The target is a cyanobacterial protein annotated as containing a putative restriction endonuclease domain. The sequence used here may represent just one domain of it.

Target sequence: MTQANLKIVTFADYLAYDDGTDRRYELTYGDLIEVPPESDENVLISRALDRAFSDIVGFQRVRTHQLALEVLGQPKNRFPDLTVLRPEHLEQLQALGQSAITLEMAPPLLVVEVVSSGAESRRRDYFDKRNQYEWRGIPEYWIVDPQEGRVTVLAMVEGTYTETVFNQDDTVVSPTFSQWQLTVEEMFHKIQRD

The site combined a helical stretch bearing E134 and W135, the loop residues G137 and P139 just beyond it, and a strand and turn running from M156 to T160. Other loops contributed L72, R86, A106 and P107. The binder was a 118-residue nanobody, numbered sequentially along its chain rather than by an antibody scheme, and the target is numbered sequentially too.

Starting nanobody: QVQLVESGGGLVRPGGSLRLSCAASGSLGSNHFMGWYRQAPGKQRELVARINRSGRAMYADSVKGRFTISRDNAKNAVYLQMNSLKPEDTAVYYCNAQEVGVKYGTYWGQGTQVTVSS

Computed backbone of the complex, before any changes:
């Protein structure tokens, strides 16, 4: 319901929107569509990835589910399960006062989606989000798929994602973060390098 | 080191056409996008169109079917053909280039004014 003085058309309109809740919305053709809570499995995997990436880039440069990422197309924004920030994002987020990356900012270095069960969720991660993150210019996108026991790494080459699939005992190779040393299996359990 | 120079803006009547051009001086890495943004007075800068090196294009919904982006890779140039122009297309149009994975790899032109009015 649009009031005469309030329209939610742009991502900036979304960032200024306050309905008094902590709900996360995707702005889709002018409608705010609430993002449902993540499964406990998603949260655990995302938390393990957060620890591993934080060991590489520092805890301040990793965000999980609450960071709003402006993308091209519809919806106008996404909430990746994990986002690895550029160093300059830290100052930009502080100045913005919100955990969000706008189109005026450079894209994050890496985004992860942990796949939920269901054909629609799988289509979103493998196709819809892949296309949006490619156009956003994100150098690396990981699709972490516990049901298939695989990680798909999409790396940007000449403006297009090129994919590599890793299974079971494969060590995932990140072109952006050569320090990554975990296997797919290790990512789905707990970190075992202590 | 990379400079973007736009041209082709101007005044046109509703229903008219304009063609914007943008050329990059300097070296862009092989992994980049080019595109056009626009900013009307009192509004945020918004994406109009973006194109990758292979020629795949993406458009804002408000311009689909009316605008066409294209590029010349040999010249590192990008073009925006704007047809069926409307008064709401009035804005400063900025050329943009973005290198993937590079700190400070985002480049903007100075802008060219497009005014659609009778």
């Amino acid at each position: 319901m649009t009031q005469a003085n309030l329209k939610i058309v742009t991502f900036a309109d979304y960032l200024a929107y306050d309905d008094g809740t902590d709900r996360r919305y995707e702005l889709t053709y002018g409608d705010l569509i609430e993002v449902p809570p993540e499964s406990d499995e998603n949260v655990l995997i995302s938390r393990a990835l957060d620890r591993a990436f934080s060991d590489i880039v520092g805890f301040q440069r990793v965000r999980t589910h609450q960071l709003a990422l402006e993308v091209l197309g519809q919806p106008k924004n996404r909430f990746p399960d994990l986002t690895v920030l550029r160093p300059e994002h830290l100052e930009q987020l502080q100045a913005l006062g919100q955990s969000a990356i706008t189109l005026e900012m450079a894209p994050p270095l890496l985004v992860v989606e942990v796949v939920s069960s269901g054909a629609e969720s799988r289509r979103r991660d493998y196709f819809d989000k892949r296309n949006q993150y490619e156009w956003r210019g994100i150098p690396e996108y990981w699709i972490v798929d516990p049901q298939e026991g695989r990680v798909t790494v999409l790396a940007m080459v000449e403006g297009t994602y090129t994919e590599t699939v890793f299974n079971q005992d494969d060590t995932v190779v990140s072109p952006t973060f050569s320090q990554w040393q975990l296997t797919v299996e290790e990512m789905f359990h707990k970190i075992q390098r202590d | 080191q990379v400079q973007l120079v736009e041209s082709g803006g101007g005044l046109v009547r509703p229903g008219g056409s304009l063609r914007l051009s943008c050329a990059a001086s300097g070296s862009l890495g092989s992994n980049h996008f080019m595109g056009w943004y626009r900013q009307a007075p009192g509004k945020q800068r918004e994406l109009v169109a973006r194109i990758n090196r292979s020629g795949r294009a993406m458009y804002a919904d408000s311009v689909k079917g009316r605008f066409t982006i294209s590029r010349d890779n040999a010249k590192n140039a990008v073009y925006l053909q704007m047809n069926s122009l409307k008064p709401e297309d009035t804005a400063v149009y900025y050329c943009n280039a973005q290198e993937v994975g590079v700190k400070y790899g985002t480049y903007w032109g100075q802008g060219t004014q497009v005014t659609v009015s009778s």

All structures and binding effects described here were computed, and none was measured.

At the start, the nanobody's CDR1 addressed the target's turn through N31, while F33 lay between that turn and target W135. R50, R56 and M58 of CDR2 gathered around W135, and Q98 and V100 of CDR3 met target P107 and P139, respectively. Each mutant was built from, and compared with, the working design, meaning the best one so far.

## Mutant 1: R50L

R50L, in CDR2, made predicted affinity far lower, and the starting nanobody remained the working design. R50 had rested against target W135 and hydrogen-bonded to its backbone. Leucine offers a greasy surface but is shorter and has no side-chain donor, so losing that bond is a plausible cause. The mutant could not be placed reliably on the target, leaving its own contacts unknown.

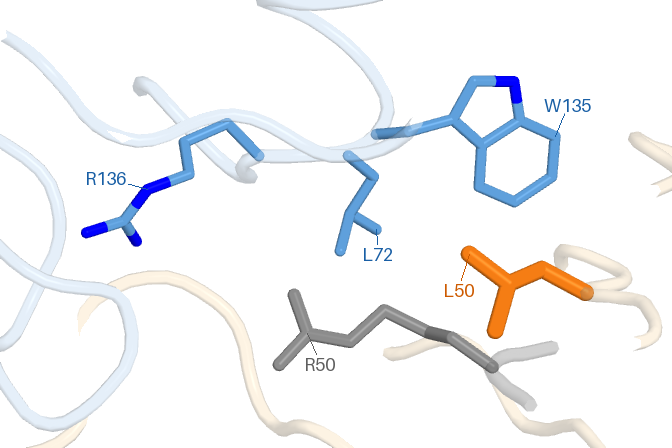
R50L is shown near target L72, W135 and R136, with the old side chain gray, the new one orange and target residues blue, as in all the close-ups. Each close-up shows one of several predicted models, with close polar atoms joined by dashes; the discussion ignores those that don't recur across predictions.

## Mutant 2: F33Y

Predicted affinity was much lower with F33Y, in CDR1, and the replacement was dropped. F33 had nestled among target W135, G137, M156 and G159. Glycines lack side chains, so a ring can come very close to the backbone there. Tyrosine adds only a hydroxyl, which may have found neither room nor a partner, although no dependable pose was available to check this.

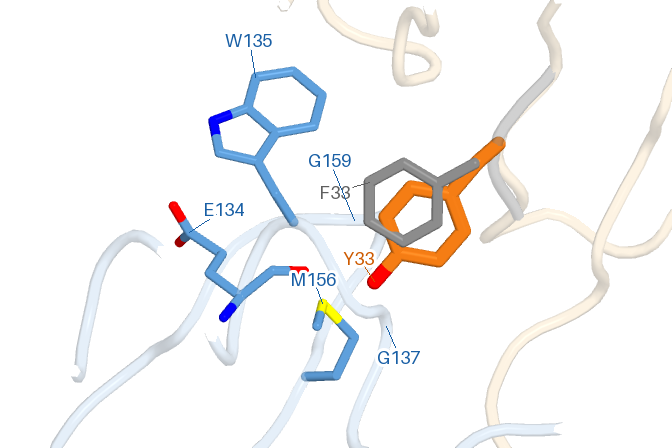
F33Y, laid onto the earlier design's pose, is shown with target E134, W135, G137, M156 and G159.

## Mutant 3: I51L

The CDR2 replacement I51L also gave far lower predicted affinity and was discarded. I51 had only grazed target W135, and the mutant's binding position was uncertain, so the contacts do not explain the loss. Moving the side chain's branch point might have disturbed the nanobody's own packing next to R50.

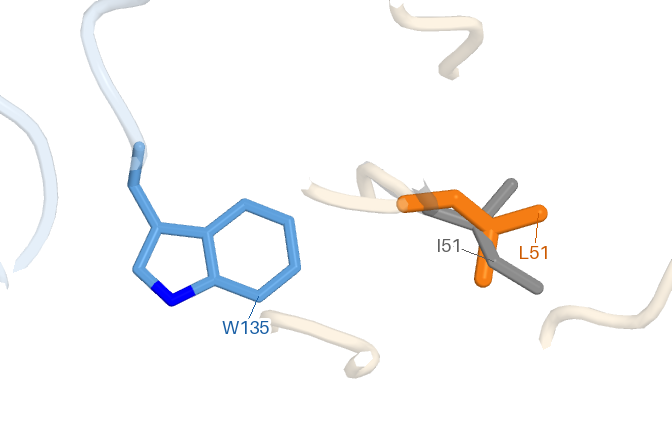
I51L, laid onto the earlier design's pose, is shown beside target W135.

## Mutant 4: S30Y/G101L/Y104E

With S30Y/G101L/Y104E, predicted affinity was about the same, and none of the three was kept. In CDR1, S30 had only brushed target E158, whereas tyrosine lay against it and formed a hydrogen bond. In CDR3, G101 had skimmed target R86 and P139, and leucine made firmer contact with P139. Nanobody position 104 stayed in marginal contact with target E88, and the backbone of V100 gained a hydrogen bond to target R86. These additions brought no net benefit, though opposing effects could have cancelled.

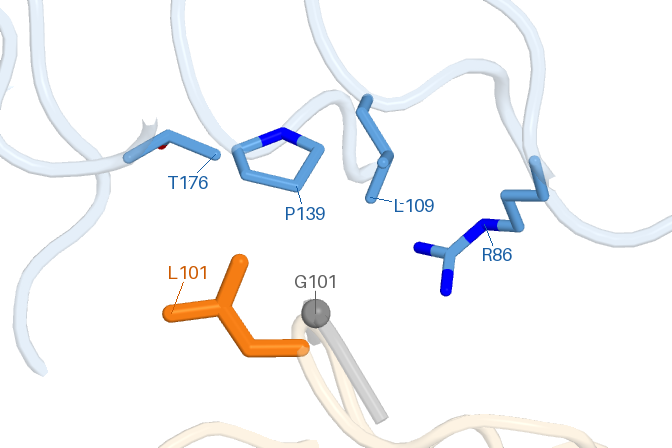
G101L is shown with target R86, L109, P139 and T176.

## Mutant 5: F33V

F33V lowered predicted affinity sharply and was set aside. No trustworthy pose emerged. Valine is hydrophobic like phenylalanine, but probably too short to span the space from target W135 to M156. Read with F33Y, this suggested that shape mattered here as well as greasiness.

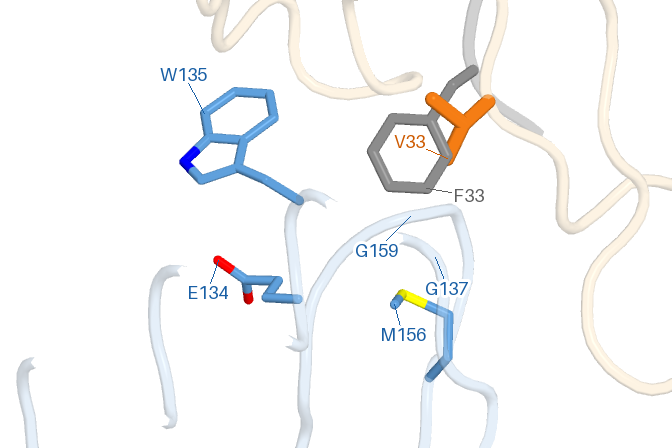
F33V is shown with target E134, W135, G137, M156 and G159.

## Mutant 6: F33E

Predicted affinity was again far lower with F33E, so phenylalanine stayed. The model did not settle on a convincing complex. Glutamate would remove the ring and put a negative charge in a largely nonpolar spot near target E134, and either change could be costly.

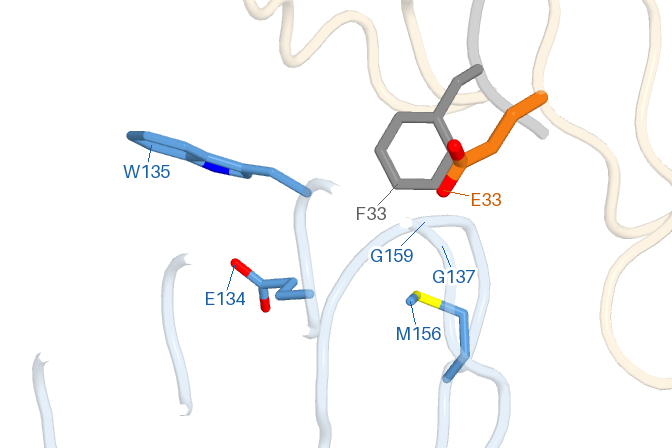
F33E is shown with target E134, W135, G137, M156 and G159.

## Mutant 7: N31Y/F33G/K103R

The combination N31Y/F33G/K103R had lower predicted affinity and was not adopted. N31 had hydrogen-bonded to the backbone of target M156, E158 and G159, F33 had filled the space beside them, and K103 in CDR3 had lightly touched target R86. None of the new residues held a steady contact. Nanobody Y104 gained contact with target A106 and P107, but R50 lost its bond to W135, and framework Q44 left target A12. Losing the CDR1 contacts probably hurt, although no single replacement can be blamed.

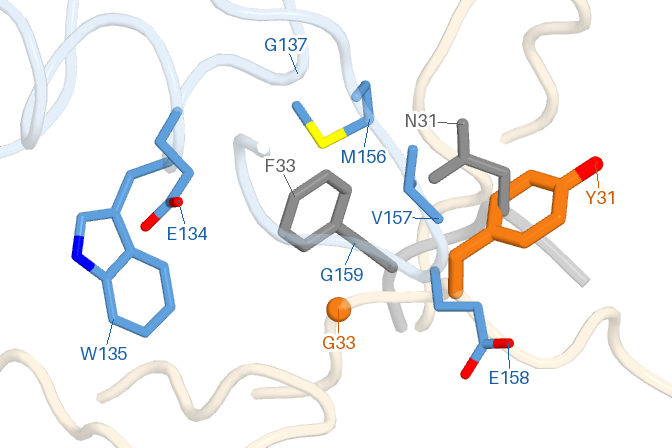
N31Y and F33G are shown with target E134, W135, G137 and M156 through G159.

## Mutant 8: G101Y

G101Y gave higher predicted affinity and became the working design. Where glycine had scarcely reached the target, tyrosine lay against P139 and M156 and hydrogen-bonded to their backbones. A ring with a polar tip suits such a patch of nonpolar side chains and exposed backbone, which may explain the gain. The backbones of nanobody V100 and Y104 also gained hydrogen bonds to target R86 and E88, respectively, while N31 gave up its bond to M156.

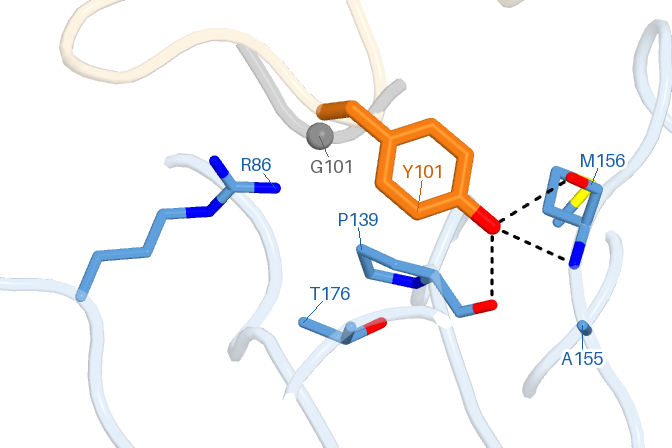
G101Y is shown with target R86, P139, A155, M156 and T176.

## Mutant 9: Q98E

Q98E, in CDR3, resulted in lower predicted affinity, so the working design kept glutamine. Q98 had touched target A106 and P107, but glutamate retained only P107. Nanobody N31 recovered its bond to target M156, evidently without making up the difference. A charged group may have been harder to accommodate against these nonpolar residues than a neutral amide of similar size.

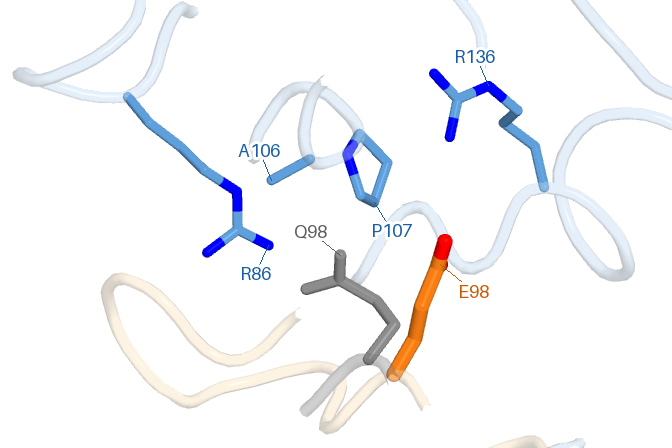
Q98E is shown with target R86, A106, P107 and R136.

## Mutant 10: N52K

Predicted affinity was higher with N52K, in CDR2, and lysine joined Y101 in the working design. N52 had hydrogen-bonded to the backbone of target G159. Lysine preserved that bond, laid its chain against W135 and G159, and formed a salt bridge with E134. Nanobody R56 lost its own bridge to E134, so the benefit may have come from a better-placed charge together with the added packing.

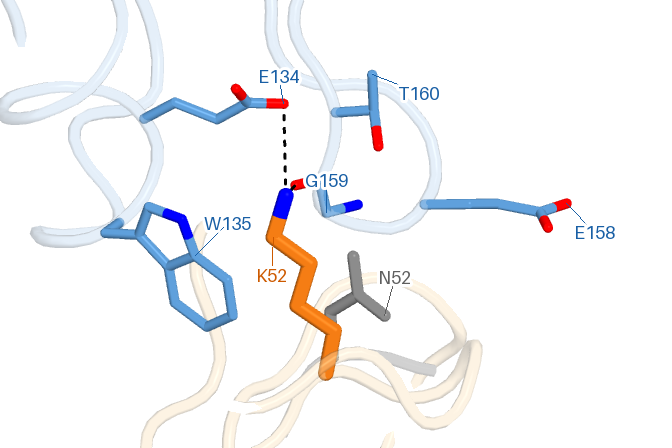
N52K is shown with target E134, W135, E158, G159 and T160.

## Mutant 11: M58L

M58L, in CDR2, left predicted affinity essentially unchanged and was not retained at this point. Leucine touched target L72 and W135 just as methionine had. This nonpolar patch seemed to accept either medium-sized hydrophobic side chain.

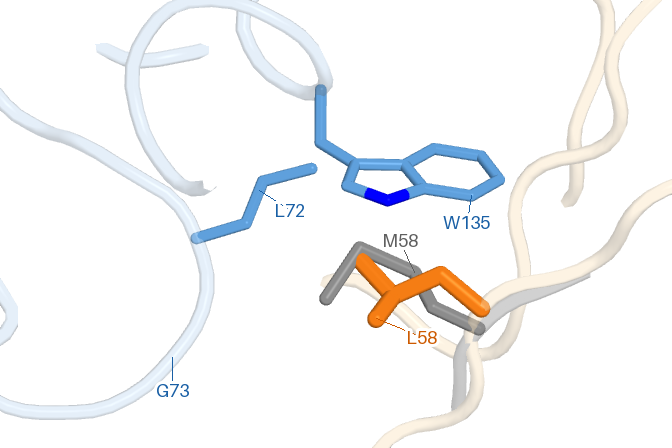
M58L is shown with target L72, G73 and W135.

## Mutant 12: R50L

Tried on the design carrying K52 and Y101, R50L again made predicted affinity much lower and was rejected. This time a pose could be inspected. Leucine still touched target W135, but the backbone hydrogen bond was gone. Nanobody Q98 also lost contact with target P107, and Y104 lost its bond to target E88. Arginine had been preferred despite lying near the positive charge of target R136, which suggests that its hydrogen bond and reach outweighed any repulsion.

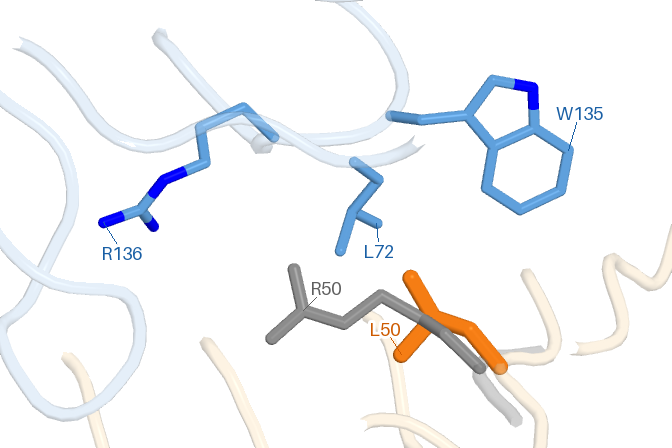
R50L is shown with target L72, W135 and R136.

## Mutant 13: K52H

A large drop in predicted affinity followed K52H, so lysine stayed. Histidine kept the bond to target G159 and touched E158, but lost the E134 salt bridge and the contact with W135. Nanobody R56 regained its bridge to E134 and met target T160, while R50 no longer lay against W135 and N31 left target V157. Asparagine had also lacked the bridge, so histidine's stiff, mostly neutral ring may additionally have displaced its neighbours.

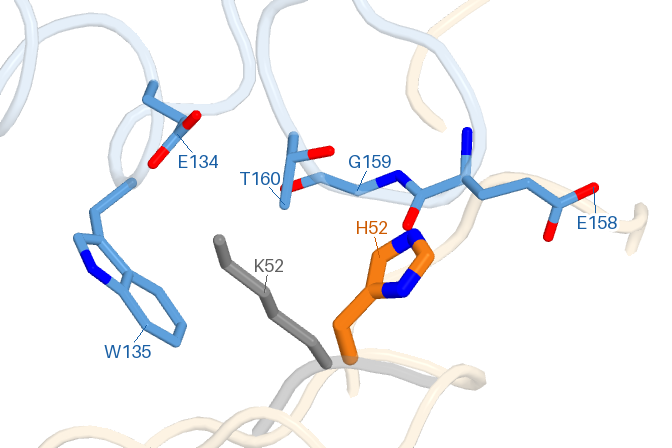
K52H is shown with target E134, W135, E158, G159 and T160.

## Mutant 14: S30V

Predicted affinity held roughly level with S30V, which was not carried forward. Valine sat against target E158, where serine had made only glancing contact. As in the mutant containing S30Y, closer contact with this glutamate brought no evident gain.

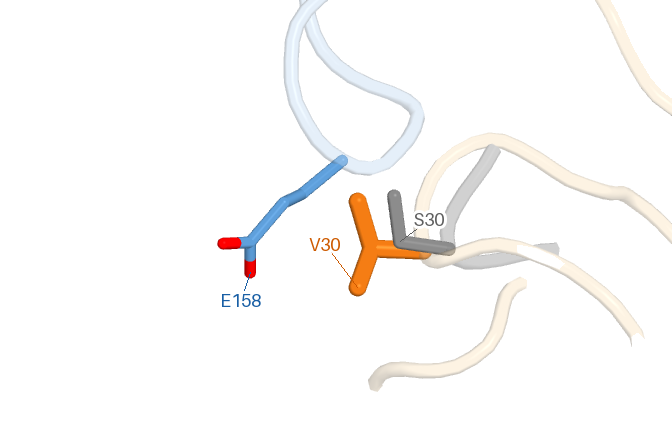
S30V is shown beside target E158.

## Mutant 15: H32N/M58L/Y101G

H32N/M58L/Y101G had higher predicted affinity, and all three replacements entered the working design. Position 32 in CDR1 made no steady target contact as either residue, and L58 kept methionine's contacts with target L72 and W135. Returning to G101 removed tyrosine's interactions with target P139 and M156, but the glycine backbone hydrogen-bonded to R86.

The pose also shifted. Nanobody K52 now lay against target E134, V100 against G137, and Y104 against A106. Meanwhile Q44 left target A12, Q98 left P107, and framework R45 lost its salt bridge to target E104. The new seating may explain the gain, but no one replacement can be credited: M58L alone had been neutral, and the other two were not tested singly on this design.

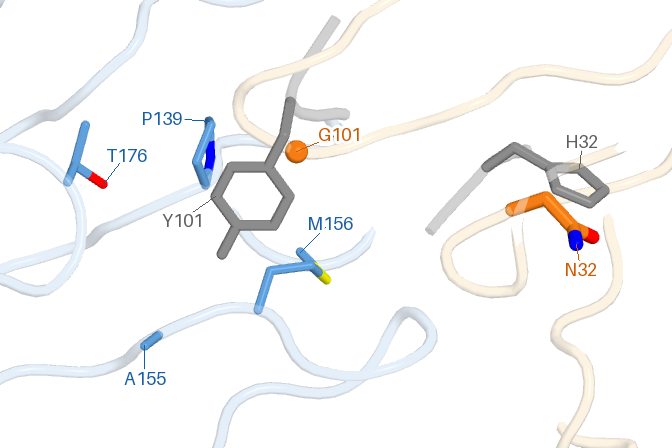
Y101G and H32N are shown with target P139, A155, M156 and T176.

## The final design

Mutant 15 was the best overall, differing from the start by H32N/N52K/M58L. Its predicted affinity was far higher than that of the starting nanobody, and its interface was modelled with confidence.

Final sequence: QVQLVESGGGLVRPGGSLRLSCAASGSLGSNNFMGWYRQAPGKQRELVARIKRSGRALYADSVKGRFTISRDNAKNAVYLQMNSLKPEDTAVYYCNAQEVGVKYGTYWGQGTQVTVSS

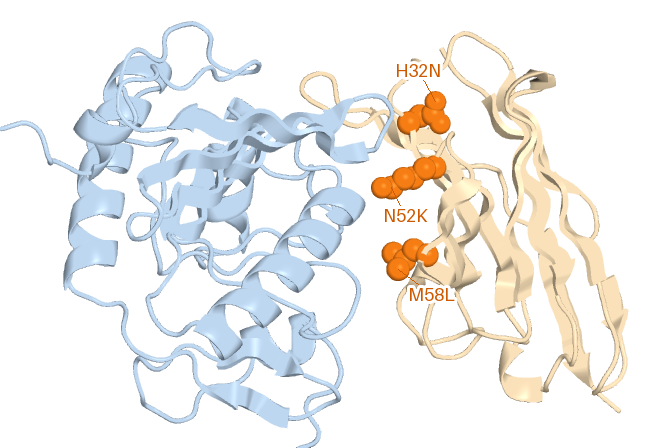
The whole final complex is shown with the target pale blue, the binder pale orange and the side chains that differ from the start as orange spheres.

## What this target wants from a binder

The predictions favored an interface centred on target W135 and the turn at G159. On the nanobody, that meant phenylalanine at 33 to fit between them, arginine at 50 to bond to the W135 backbone, and lysine at 52 to reach both E134 and G159. N31 supplied hydrogen bonds to the turn, R56 also paired with E134 in the final pose, and either methionine or leucine at 58 covered target L72 and W135.

CDR3 had more than one favorable arrangement. Tyrosine at 101 helped in the earlier pose, whereas the final one used the backbones of G101 and V102 to engage target R86, with Y104 against A106 and P107.

The predictions argued against every replacement tried at nanobody F33, against leucine at 50 or 51, and against histidine at 52 and glutamate at 98. Extra contact from position 30 offered no clear predicted benefit.